# Shaping a minibinder against a bacterial DUF4019 protein

The target is a bacterial protein containing a DUF4019 domain, and the sequence here may be only one domain of it. The binding site spans a face of beta strands, a neighboring loop and adjacent helices.

Target sequence: MNEHDGQVDEARAAAEAWLAWVDRGDAHEAWRRASELFRRMVSEEKWRESLERAQLPVGRAVSRTFRSGTYTTELPGAPDGEYVVLEYATTFERKRNGVETVTMQREADGEWRLSGYYIR

Starting binder, 69 residues: SEEIEELIEAIKEAVEEIIESGDEEAAEELVQFINDYIDEHPDEIDPKAKIKLEFMAMMLMMRFMIENQ

Co-folded model of the target and the binder:
Amino acid sequence: MNEHDGQVDEARAAAEAWLAWVDRGDAHEAWRRASELFRRMVSEEKWRESLERAQLPVGRAVSRTFRSGTYTTELPGAPDGEYVVLEYATTFERKRNGVETVTMQREADGEWRLSGYYIR
Amino acid sequence: SEEIEELIEAIKEAVEEIIESGDEEAAEELVQFINDYIDEHPDEIDPKAKIKLEFMAMMLMMRFMIENQ
Repeated sequence: MNEHDGQVDEARAAAEAWLAWVDRGDAHEAWRRASELFRRMVSEEKWRESLERAQLPVGRAVSRTFRSGTYTTELPGAPDGEYVVLEYATTFERKRNGVETVTMQREADGEWRLSGYYIR
Repeated sequence: SEEIEELIEAIKEAVEEIIESGDEEAAEELVQFINDYIDEHPDEIDPKAKIKLEFMAMMLMMRFMIENQ
């Protein structure tokens, strides 16, 4: 039993709700629902452009399988806090072995919000 | 391990220098290095180290608008 399984489960649910906006192509709602940290680091305009560049070569997600969630209180370049980094094995239209990494941050109101999204 | 922690510190310093200088080519090279390292060591990287590497790669990608591969 992992000490933080509850936090990982909550963060995962929030991450999958957030990913649904990405899957629909709704960059605006994905950005608006992100953490304050993320929204300060990346303007909506830069987010839209970054997501388009990330998605265009690989296409839309076809299937997604949860692989792991890792709880941490520190990440390089971010303030200390509560984070869960979730990893998904994702088949994209043009990339069979993609990996999506979704970083969720617990904000002061107790809600988990997006603070990072990375496709490799 | 002590070796991976040393690598993480070196990469963290490189990220800071790249962001400060605005060197897009160096950013692309470092992102590629991080991705290759993770893919080549799937059973050797502990989870906490892996997420630090991924987060640093993500910061470079967003800052320099690097295309995915």

The binder docks mainly through its third helix, with support from its second helix and its tail. Each variant makes substitutions in the template, the best binder so far, and is compared with it. All structures and effects on binding are model predictions, and experiments might show something different.

## What do D39W, E54I and A57Q do together?

The variant comes out far behind in the prediction. Isoleucine at binder position 54 packs against target T101 and Y118 but gives up glutamate's hydrogen bond to T101 and salt bridge to R120. Binder Q57 gains a hydrogen bond to target Y118, N35 loses its own, and W39 finds no lasting partner. No single substitution can be blamed.

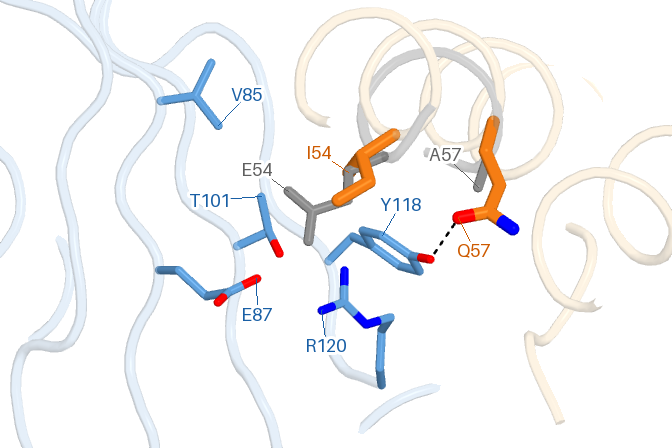
E54I and A57Q near target T101, Y118 and R120, with old side chains gray, new ones orange and target residues blue. Dashes in these pictures mark polar contacts in a single prediction; the text counts only contacts that most of the models share.

## How does F55E fare?

It is expected to hurt. The binder's F55 lies against target L75, P76, A78 and T103, while glutamate reaches only L75 and P76. A charged group probably suits this largely nonpolar patch less well than a ring.

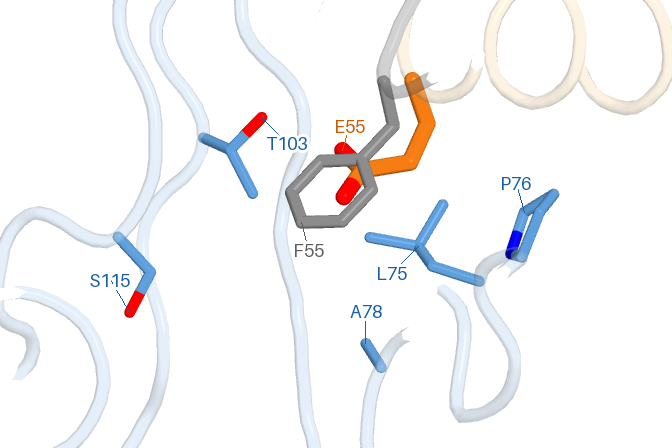
F55E beside target L75, P76, A78 and T103.

## What comes of K48P, K52Q and M59T?

The prediction puts this trio far behind. Binder position 48 lets go of target T70 and T72, and 59 leaves target G77, although Q52 still rests on target P76. Proline, lacking a backbone NH, may also unsettle the third helix.

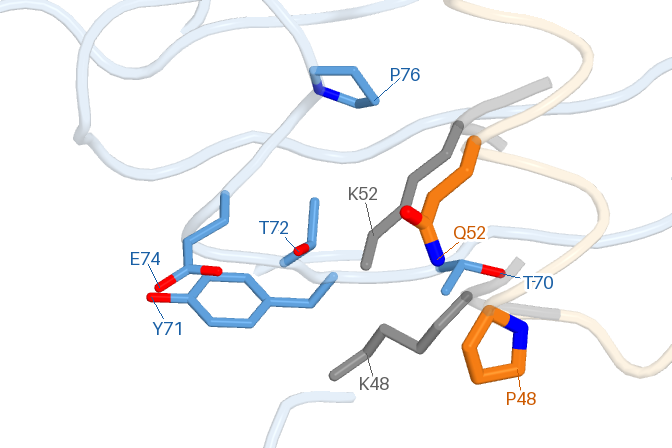
K52Q and K48P near target T70, T72 and P76.

## What is the effect of F55L?

It is expected to hurt badly, and the model cannot place the binder reliably. Leucine is nonpolar too, so greasiness alone seems insufficient: the patch around target L75 may need phenylalanine's broad, flat shape.

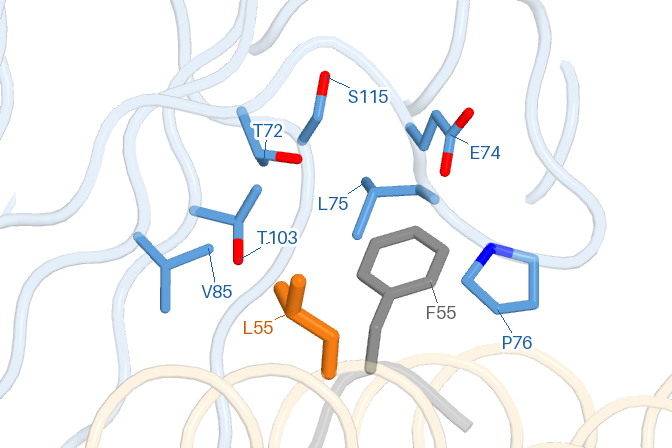
F55L with target L75, P76 and T103.

## What does N68F change?

The predicted result is about level, so the template stays. In the binder's tail, N68 touches target A54 and I119, and phenylalanine extends that reach to P57, V58 and R120. Why the wider contact brings no benefit is unclear.

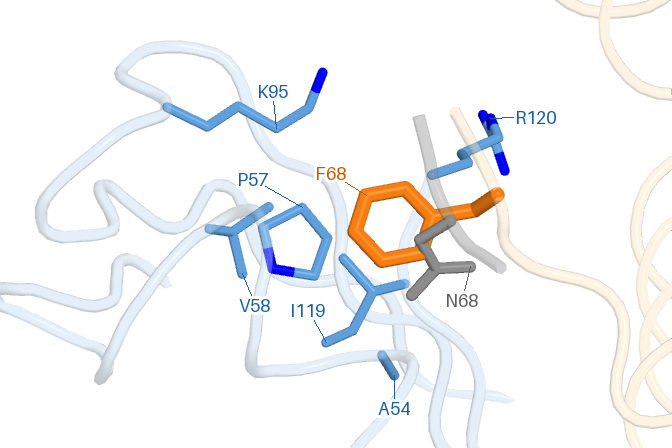
N68F among target A54, P57, V58, I119 and R120.

## Where do K48L, M58N and N68P lead?

This variant comes out behind in the prediction. The binder's M58 packs on target G116 and Y118, whereas asparagine leaves G116 and hydrogen-bonds to the Y117 backbone. Binder L48 only grazes target T70 and T72, while P68 adds target P57. The lost packing may outweigh the gains.

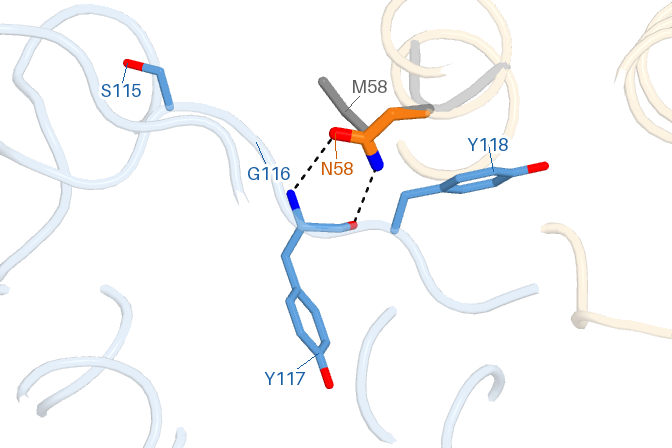
M58N beside target G116, Y117 and Y118.

## What happens with D39L, F55A and N68T?

Together they are expected to hurt greatly, and no trustworthy docked structure emerges. Stripping binder position 55 to a methyl group is a plausible cause, given the earlier substitutions there, but the other two may contribute.

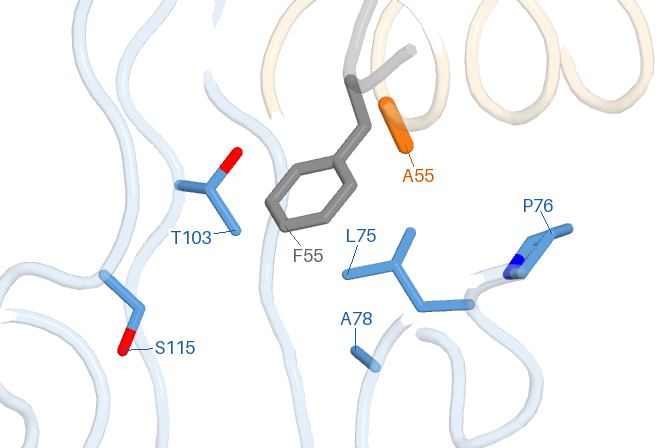
F55A near target L75, P76, A78 and T103.

## How do I38Y, P47V and F55E combine?

The combination lands far behind in the prediction, with the binder's placement uncertain. F55E alone does less damage, which suggests an added cost from changing binder I38, which rests on target R120, or P47, which skims target T70.

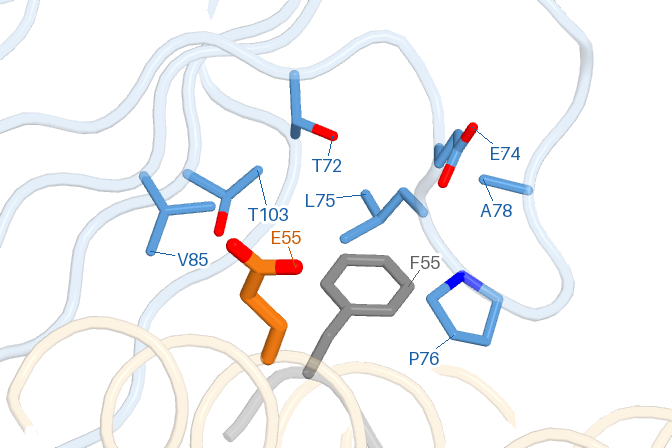
F55E with target L75, P76, A78 and T103.

## What does I51L do?

This substitution is expected to hurt severely, leaving no dependable model of the complex. The binder's I51 nestles among target T70, T72, L75 and V85. Leucine is the same size but branches farther from the backbone, so the fit here probably depends on shape.

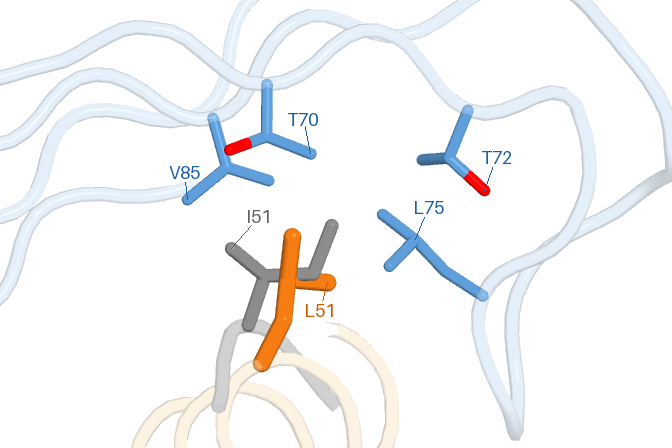
I51L among target T70, T72, L75 and V85.

## How does M61Q fare?

It comes out ahead in the prediction and is carried into the template. Glutamine packs on target Y118 as methionine does, while neighboring binder M62 gains contact with target F38 and a backbone hydrogen bond to S50. The helix end may settle better, though the F38 contact also appears in variants that fall behind.

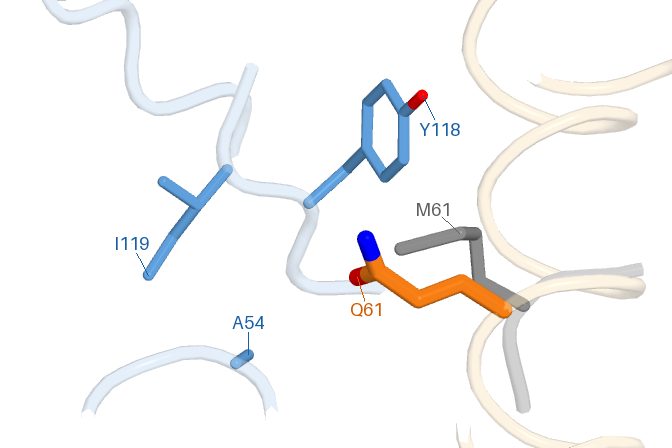
M61Q beside target A54, Y118 and I119.

## What comes of K52E, E54Q and A57V?

The set is expected to hurt considerably. In this template, binder K52 forms a salt bridge with target E74, which the charge reversal removes. Binder Q54 loses the salt bridge to target R120 and the hydrogen bond to T101, while V57 stays on target Y118. Lost charge pairing is a possible explanation.

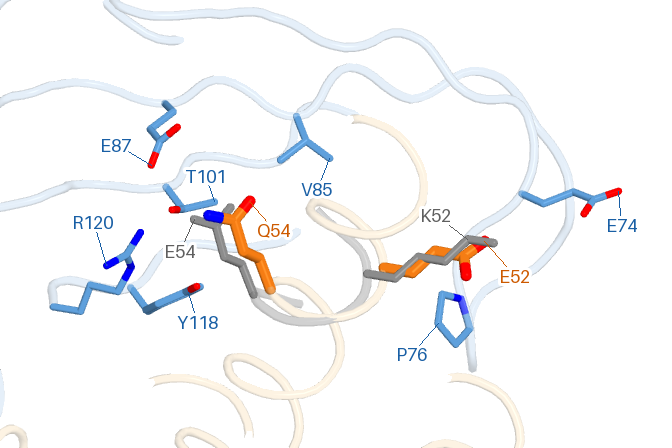
E54Q and K52E near target E74, E87, T101 and R120.

## What happens with F55P?

The prediction places it far behind and offers no reliable docking. Proline removes the ring that covers the target's L75 patch and probably distorts the binder's main contact helix too.

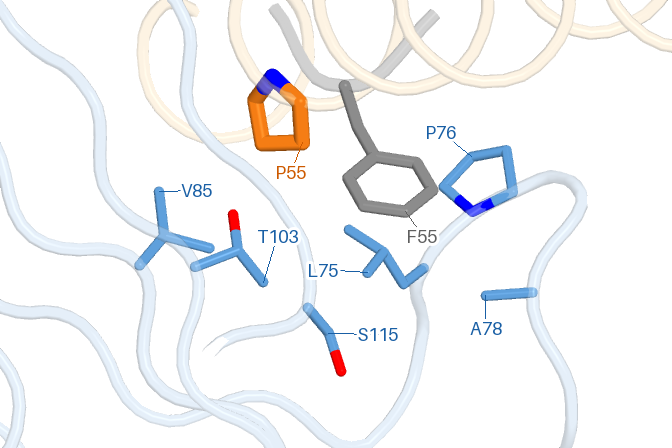
F55P near target L75, P76, A78 and T103.

## Where do K52P, M62S and E67R lead?

They come out far behind in the prediction. Binder M62 packs against target F38, W47 and Y117, an aromatic cluster that small, polar serine fails to reach. Binder P52 forfeits the salt bridge to target E74, and R67 puts a positive charge beside target R53. Any of these could contribute.

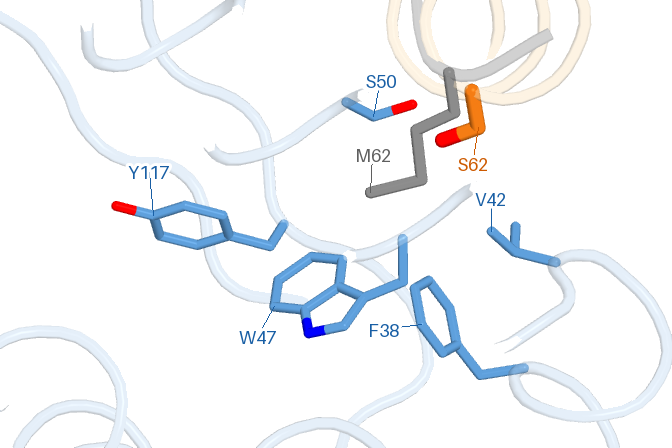
M62S with target F38, W47, S50 and Y117.

## What is the effect of N35H?

It is expected to hurt a great deal. Histidine keeps the hydrogen bond to target Y118 but packs on that residue instead of R120. Binder I38, E54 and A57 also lose interactions, suggesting that the bulkier ring nudges the surrounding interface out of position.

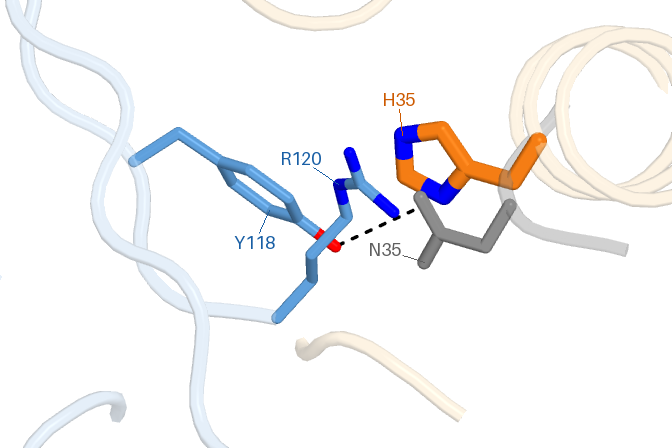
N35H beside target Y118 and R120.

## What do M62L, M65G and N68P do together?

This variant comes out ahead in the prediction, and all three join the template. Binder L62 keeps target F38 and W47 and trades Y117 for V42. Binder G65 gives up packing on target K46 and E49 but makes a backbone hydrogen bond to R53, while P68 adds target V58. Binder Q61 also gains a hydrogen bond to the backbone of target I119. The helix end and tail may fit more snugly, but the credit cannot be divided.

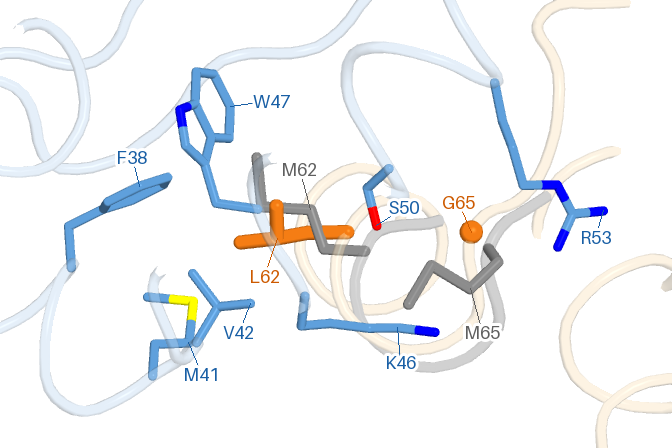
M62L and M65G near target F38, V42, W47 and R53.

## How do K50E, Q61S and E67M combine?

Together they are expected to hurt. Binder K50 pairs with target E87 while sitting near the like-charged R120, and glutamate simply reverses that arrangement. Binder M67 packs on target R53, but the short S61 loses the hydrogen bond to the backbone of target I119, which may account for part of the decline.

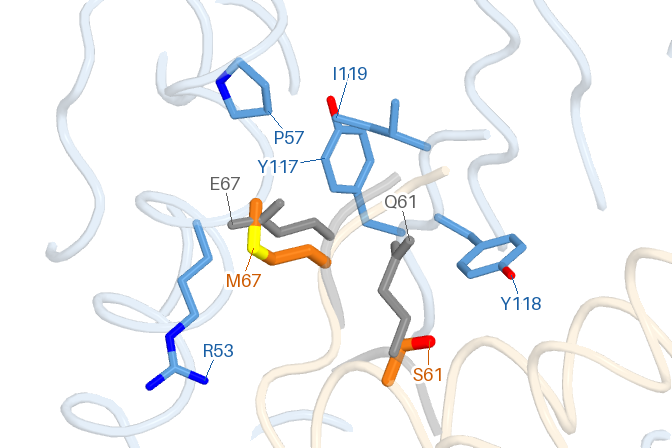
Q61S and E67M near target R53, Y118 and I119.

## What does E54L change?

It is expected to help and becomes part of the template. The binder's E54 forms a salt bridge with target R120 but sits close to the negative E87. Leucine packs on target T101, Y118 and R120, and binder V31 gains contact with Y118. Added packing and relief from repulsion apparently outweigh the lost salt bridge. The earlier variants with E54I and E54Q carry other substitutions on other templates, so they do not isolate this position.

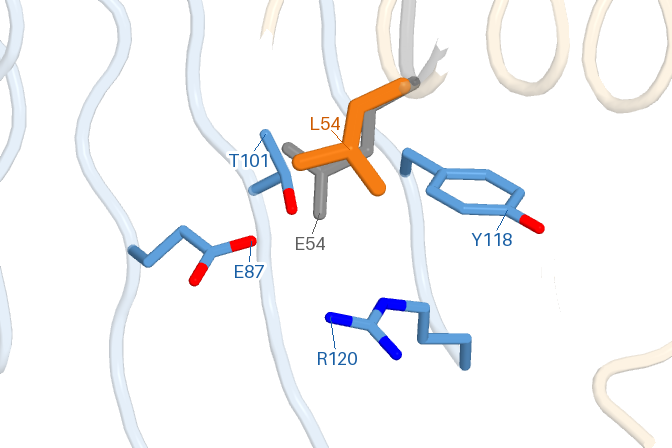
E54L among target E87, T101, Y118 and R120.

## The resulting design

The best design carries E54L, M61Q, M62L, M65G and N68P. It comes out far ahead of the starting binder in the prediction, with a confidently modelled interface.

Final binder: SEEIEELIEAIKEAVEEIIESGDEEAAEELVQFINDYIDEHPDEIDPKAKIKLLFMAMMLQLRFGIEPQ

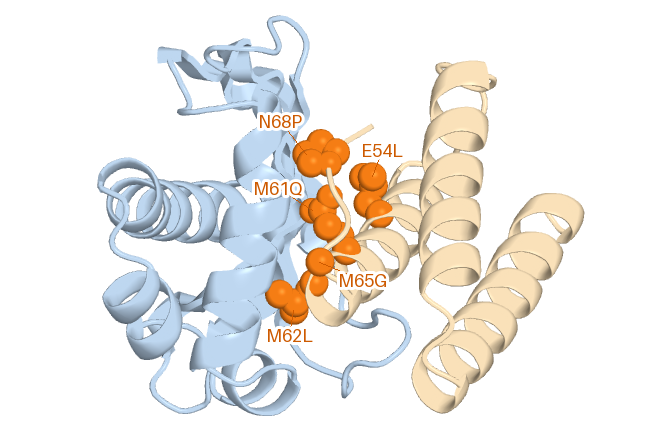
The final complex, with the target pale blue, the binder pale orange and side chains that differ from the start as orange spheres.

## What this target wants from a binder

The predictions favor a third helix anchored by precise nonpolar shapes: isoleucine at binder position 51 against target T70, T72, L75 and V85, and phenylalanine at 55 against target L75, A78 and T103. Even leucine is a poor replacement at either.

Around target Y118, they favor a compact asparagine at binder position 35, leucine at 54 and glutamine at 61. With less certainty, since these positions change only in combination, they favor methionine at 58, a sizable nonpolar residue at 62 facing target F38 and W47, and glycine at 65 with proline at 68. The same caveat covers the binder's lysines: K48 lying on target T70 and T72, and K50 and K52 pairing with target E87 and E74.

The predictions argue against reshaping the anchors, putting histidine at binder position 35 or introducing prolines into the third helix. Extra contacts alone are not enough, and a salt bridge can be worth trading for packing when a like charge sits beside it.